# Side-chain swaps in a minibinder for a LigA subunit domain protein

Our target is an extradiol ring-cleavage dioxygenase LigAB LigA subunit domain-containing protein from Ktedonobacteria.

Target sequence: MSWKMINRILGLASVNQNFRQQLQRDPRATLEAYGFELTSEELEAICSYASLPFLQFCRRLMEDFGQDETIQ

Starting binder: SVIDEAIEAVLDFIEEQLENIAKEIKKILKGPLNKEKKKTLESLKDNLEELLFVLKAKKKKAESEEVRDRIDDLIVQAKRLIYYIEDLIEDIQ

The two are predicted to dock like this:
């Protein structure tokens, strides 16, 4: 549920370099422009991690919202 | 070490494969998803799971923290693509 939107954002960023760069430069504007509907918790997490290198950004969001059994 | 050098060669190959798979997914997304694209996505997922298995095996053999960290980064990358493919396939049905 909450992880489904995070997964879509991270997946798109993994395959689309323009989206990835825009997302990390200005996450609020980029998410609004692409029409992602997020909870306040999800949006705050994306914004707080946006300055991290992309794979760390992904790792933090997957830890916060994902259900990966092997993350740690 | 010689072990880590051999592992890094494998990681170079896997990294290239992950980039190629990401490009294939981007190409698939240019039009509407259909049953032909579903089959392609399923094949890409199978390839990704094979790469993930190799990454986990090489992580057990890696000697340096730097190589293990690089492997962890590639594992994250592979899992992300797998999860994205799973979401894409779900919408076709």
């Amino acid at each position: 549920m909450s992880w489904k939107m995070i997964n879509r954002i991270l997946g798109l960023a993994s395959v689309n370099q323009n989206f990835r760069q825009q997302l990390q430069r200005d996450p609020r504007a980029t998410l609004e422009a692409y029409g992602f509907e997020l909870t306040s918790e999800e949006l705050e997490a994306i914004c707080s991690y946006a300055s991290l290198p992309f794979l760390q950004f992904c790792r933090r969001l997957m830890e916060d919202f994902g259900q990966d059994e092997t993350i740690q | 070490s010689v072990i880590d050098e051999a592992i890094e060669a494998v990681l170079d190959f896997i990294e290239e494969q992950l980039e190629n798979i990401a490009k294939e997914i981007k190409k698939i997304l240019k039009g509407p998803l259909n049953k032909e694209k579903k089959k392609t996505l399923e094949s890409l997922k199978d390839n990704l799971e094979e790469l993930l298995f190799v990454l986990k095996a090489k992580k057990k053999k890696a000697e340096s923290e730097e190589v293990r960290d690089r492997i962890d980064d590639l594992i994250v990358q592979a899992k992300r693509l797998i999860y994205y493919i799973e979401d894409l396939i779900e919408d076709i049905q």

Every structure and binding outcome here is a computed prediction, with no measurement behind it.

## Asparagine in place of Tyr83

We begin with asparagine at binder position 83, and the mutant is predicted to bind more weakly. The tyrosine, on helix 3, rests against the target's Trp3 and Met62 and hydrogen-bonds to Asp68 and the backbone of Asn7. The mutant cannot be placed reliably, perhaps because this early interface depends on those contacts. We keep the starting design as the parent sequence.

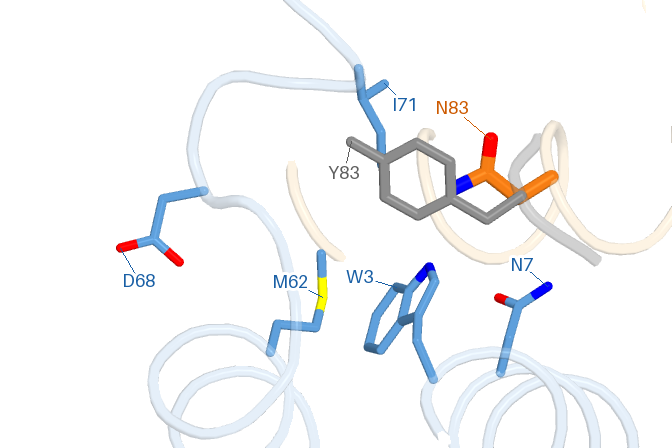
Asparagine replaces Tyr83 near target Trp3, Asn7, Met62 and Asp68, with the old side chain gray, the new one orange and target residues blue. These views use one predicted model apiece and draw its polar contacts as dashes; the discussion ignores those that don't recur across predictions.

## Glutamine in place of Asp87

Glutamine at 87, one turn along, is disfavored by the calculation. The aspartate forms salt bridges with the target's Lys4 and Arg8, which a neutral amide cannot do. Glutamine may offer little in return, though the model is too uncertain to tell. Aspartate stays.

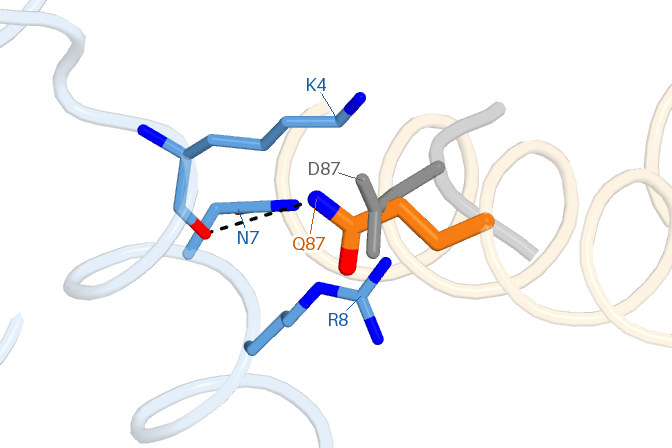
Glutamine replaces Asp87 beside target Lys4, Asn7 and Arg8.

## Leucine in place of Asp73

Next comes leucine at 73, also on helix 3, and a large predicted gain. The aspartate touches the target's Leu55 and pairs with Arg59. Leucine gives up the salt bridge but still meets Leu55, as the binder's Gln77 now does too. A nonpolar neighbor probably suits Leu55 better than a carboxylate, which is costly to strip of water. This becomes the parent sequence.

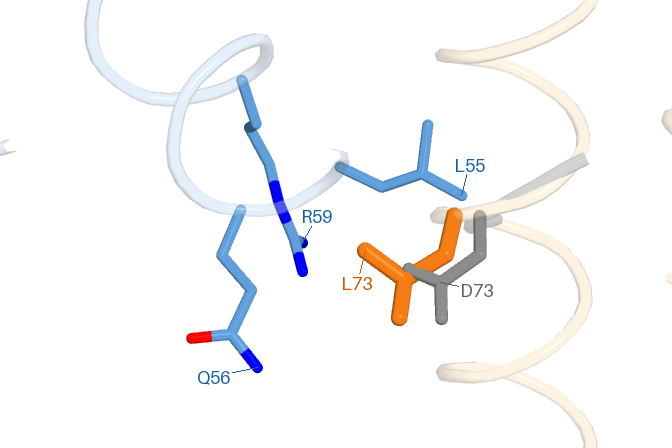
Leucine replaces Asp73 near target Leu55, Gln56 and Arg59.

## Asparagine, glutamate and leucine in place of Lys26, Asp69 and Asp87

With Asn26, Glu69 and Leu87 together, the binder is predicted to bind more tightly. Position 26, on helix 1, only grazes the target's Val15, before and after. Glu69, one carbon longer than aspartate, forms a new salt bridge with target Arg59. Leu87 trades a salt bridge to Arg8 for packing against Asn7 and Arg8, and the binder's Arg80 also settles against Asn7. We cannot divide the credit, and all three carry forward.

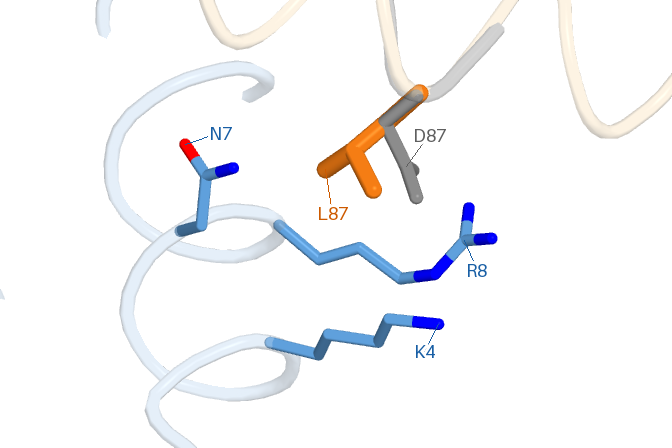
Leucine replaces Asp87 beside target Lys4, Asn7 and Arg8.

## Phenylalanine in place of Gln77

The calculation favors phenylalanine at 77. Both side chains lie against the target's Leu55, but the ring presumably gives it a broader nonpolar partner. The binder's Leu73 also picks up target Gln56. Phe77 joins the parent sequence.

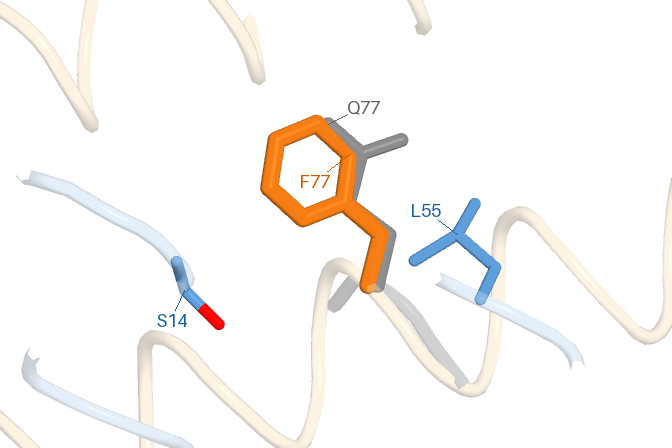
Phenylalanine replaces Gln77 near target Ser14 and Leu55.

## Leucine and alanine in place of Lys79 and Arg80

Now take Leu79 with Ala80: this mutant is predicted to bind better. Arg80 hydrogen-bonds to the target's Asn7 and contacts Leu10, Cys58 and Met62, whereas alanine only brushes the surface. But position 79 switches from target Thr70 to Met62, the binder's Val76 reaches Met62 too, and its Tyr83 packs against Asn7. Nonpolar cover for the methionine may outweigh the lost hydrogen bonds, though neither swap is tested alone. We keep both.

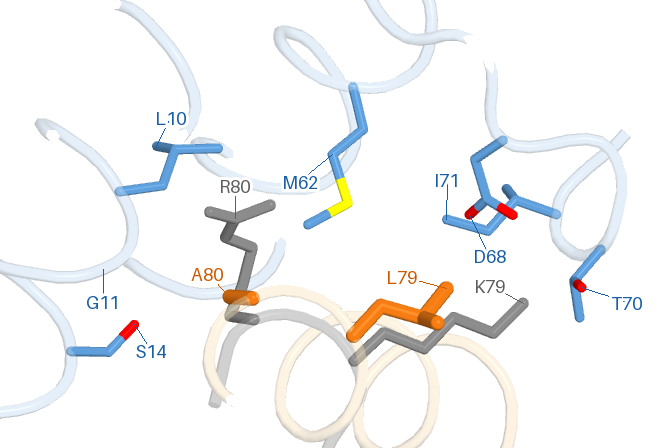
Leucine and alanine replace Lys79 and Arg80 near target Leu10, Gly11, Ser14 and Met62.

## Arginine in place of Lys56

Arginine at 56, on helix 2, leaves predicted binding about the same. The charge is preserved, and a glancing contact with the target's Thr70 becomes one with the target's Glu69. The parent sequence keeps lysine.

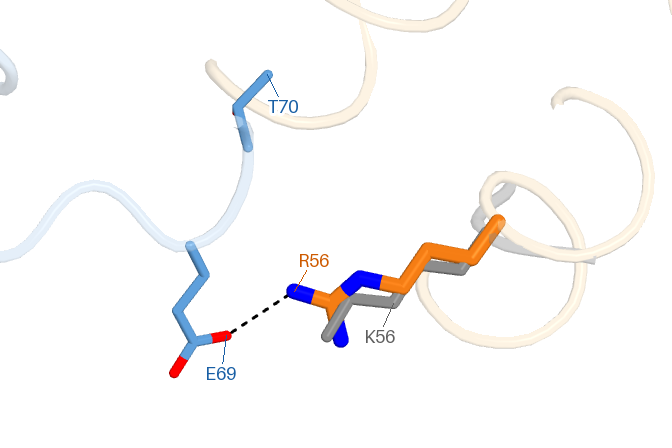
Arginine replaces Lys56 near target Glu69 and Thr70.

## Proline in place of Val76

With proline at 76, we see a large predicted loss. Valine nestles against the target's Cys58, Arg59 and Met62, and proline loses the methionine. Lacking a backbone NH, it probably also strains the binder's main contact helix. Valine remains.

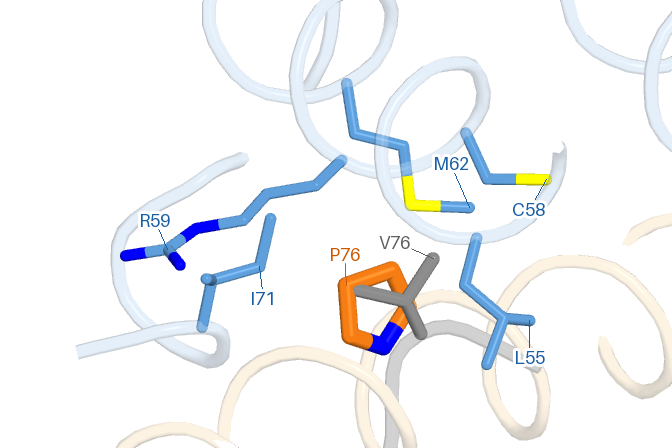
Proline replaces Val76 near target Cys58, Arg59 and Met62.

## Arginine, glutamine and methionine in place of Asn26, Lys56 and Leu73

The mutant carrying Arg26, Gln56 and Met73 is predicted to bind worse. Position 26 still meets target Val15, and 56 still only skims the target's tail. Met73 retains target Leu55 and Gln56 and even adds Arg59. These contacts do not explain the loss, and we adopt none of the swaps.

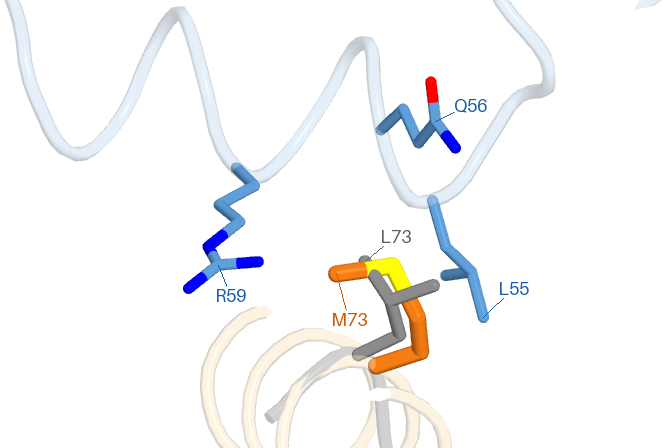
Methionine replaces Leu73 near target Leu55, Gln56 and Arg59.

## Lysine and asparagine in place of Glu66 and Tyr83

Pairing Lys66 with Asn83 makes no real difference to the prediction. Position 66 has no lasting target contact with either charge. Asn83 keeps the tyrosine's contact with target Asn7 but lets go of Met62. The parent sequence stands.

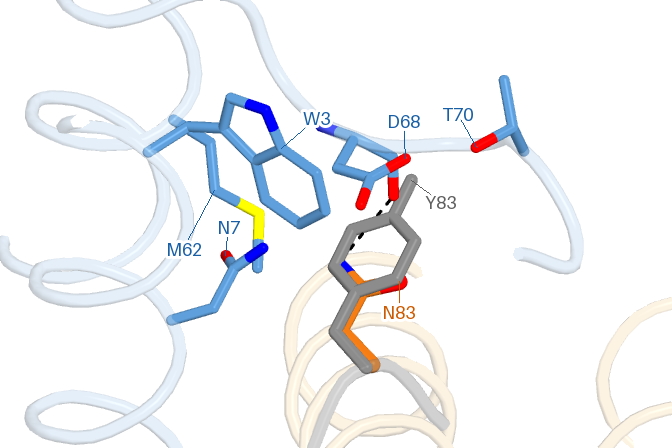
Asparagine replaces Tyr83 near target Trp3, Asn7 and Met62.

## Threonine in place of Ala78

For threonine at 78, predicted binding holds steady. Although this position is on helix 3, neither side chain engages the target. We stay with alanine.

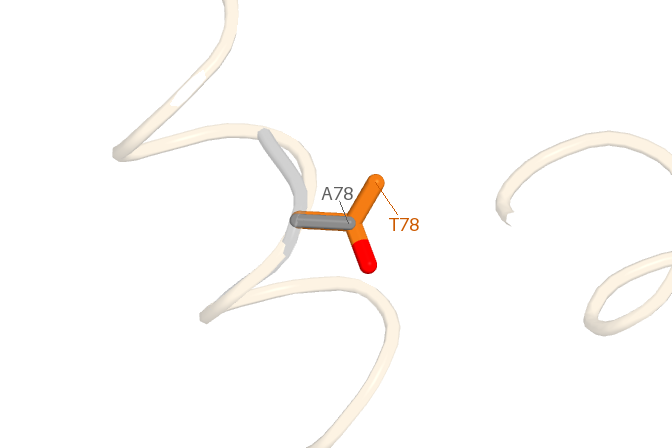
Threonine replaces Ala78, with no target residue close enough to draw.

## Asparagine in place of Tyr83, on its own

Here asparagine alone goes in at 83, and the calculation shows no clear preference. Again, target Asn7 stays in contact and Met62 does not. Why is this swap disfavored in the starting design? There, tyrosine has more partners. Here, the binder's Val76 and Leu79 cover Met62, so the ring may matter less. The parent sequence retains it.

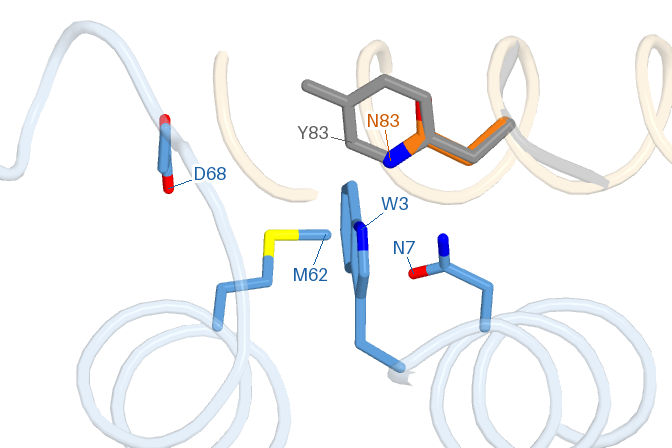
Asparagine replaces Tyr83 near target Trp3, Asn7, Met62 and Asp68.

## Aspartate in place of Gln93

Aspartate at the binder's last position is neutral in the prediction. Neither residue finds a steady partner on the target, so we keep glutamine.

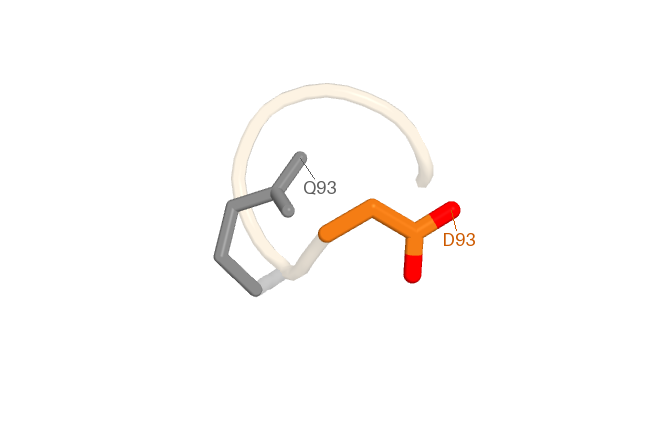
Aspartate replaces Gln93, with no target residue near enough to show.

## Arginine, alanine and valine in place of Leu73, Leu81 and Leu87

Combine Arg73, Ala81 and Val87, and the binder is predicted to bind far more weakly. The first leucine covers target Leu55 and Gln56, the second grazes Ser14 and Val15, and the third lies along Lys4, Asn7 and Arg8. The mutant has no dependable bound model. Arginine near target Arg59 and smaller side chains elsewhere could each contribute. All three leucines stay.

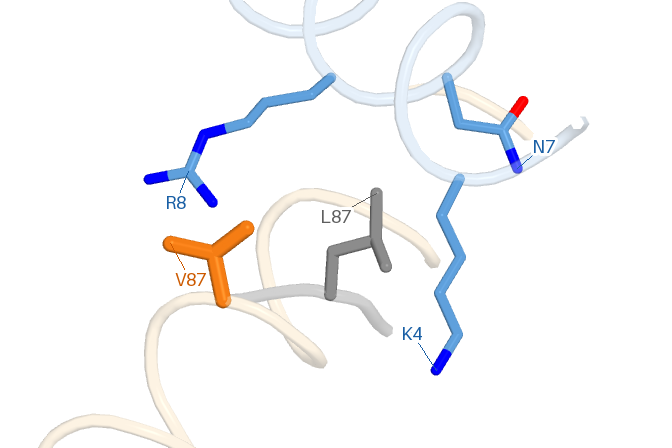
Valine replaces Leu87 beside target Lys4, Asn7 and Arg8.

## Glutamate and serine in place of Lys27 and Leu48

Glu27 on helix 1 with Ser48 on helix 2 brings neither a predicted gain nor a loss. Both positions lack steady target contacts, before and after. The parent sequence is unchanged.

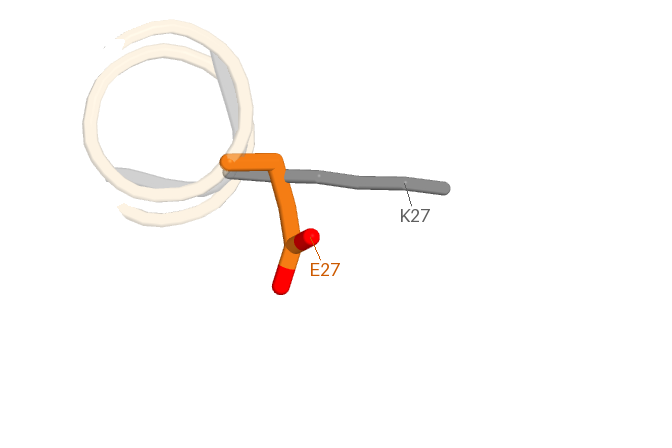
Glutamate replaces Lys27, with no target residue in drawing range.

## Arginine and isoleucine in place of Glu69 and Leu81

Arg69 with Ile81 is disfavored by the calculation. The salt bridge to target Arg59 gives way to two positive charges side by side. Ile81 loses a faint contact with target Val15, while the binder's Phe77 gains Ser14. Repulsion is the likelier cause, though it is not isolated. We drop both swaps.

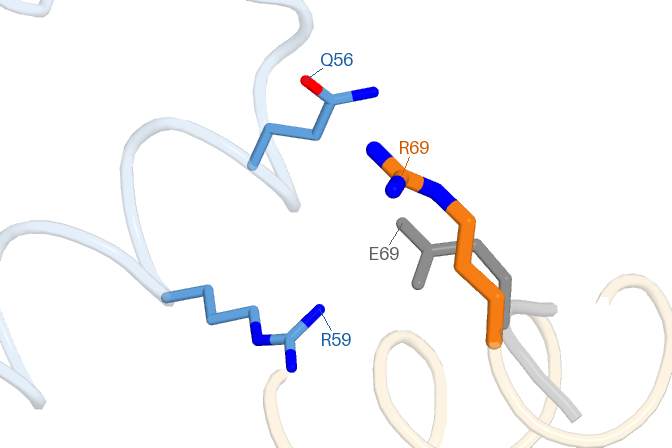
Arginine replaces Glu69 near target Gln56 and Arg59.

## Aspartates in place of Leu87 and Glu90

Aspartate at both 87 and 90 gives a predicted loss. Asp87 regains its salt bridge with target Arg8 but lacks leucine's packing against Lys4 and Asn7. The shorter Asp90 no longer pairs with Lys4, and the binder's Asp91 loses Arg8. The added charge apparently cannot repay those losses, so the parent sequence stays.

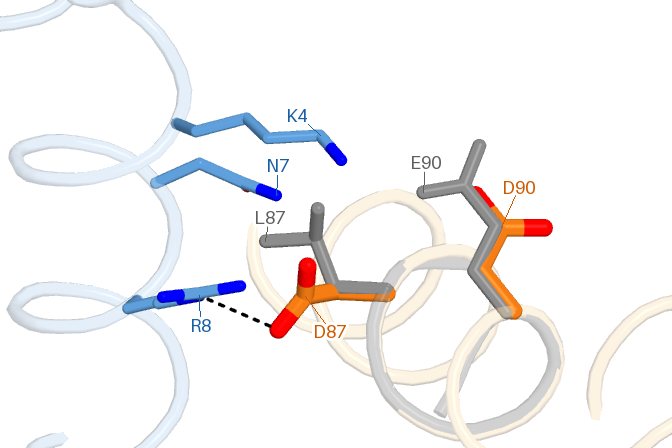
Aspartates replace Leu87 and Glu90 near target Lys4, Asn7 and Arg8.

## What this target wants from a binder

Our best design carries Asn26, Glu69, Leu73, Phe77, Leu79, Ala80 and Leu87. It is predicted to bind far better than the starting design, with a confidently modelled interface.

Final binder: SVIDEAIEAVLDFIEEQLENIAKEINKILKGPLNKEKKKTLESLKDNLEELLFVLKAKKKKAESEEVRERIDLLIVFALALIYYIELLIEDIQ

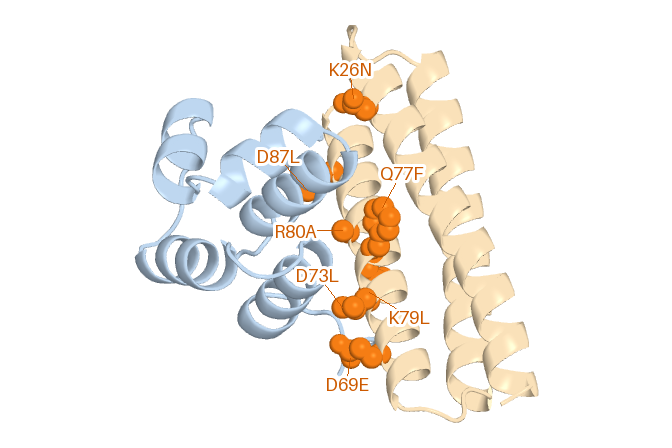
The whole final complex shows the target in pale blue, the binder in pale orange and the changed side chains as orange spheres.

The predictions favor a largely nonpolar face on helix 3. The binder's Leu73 and Phe77 cover target Leu55, while Val76 and Leu79, with a small Ala80 alongside, cover Met62. Binder Tyr84 lies over target Gly11, Leu12 and Val15, and Ala22, Ile25 and Asn26 from helix 1 also meet Val15, though Tyr84, Ala22 and Ile25 are never varied. Position 83 tolerates asparagine in the improved design.

Around that face, the predictions favor acids that reach the target's basic residues: Glu69 to Arg59, Glu90 to Lys4 and Asp91 to Arg8. Yet leucine at 87, lying along Lys4 and Arg8, belongs to better-predicted designs than aspartate does.

They disfavor proline at 76 and, judging from combined swaps, positive charge near target Arg59 and shorter side chains at 87 and 90. Swaps away from the interface make little predicted difference.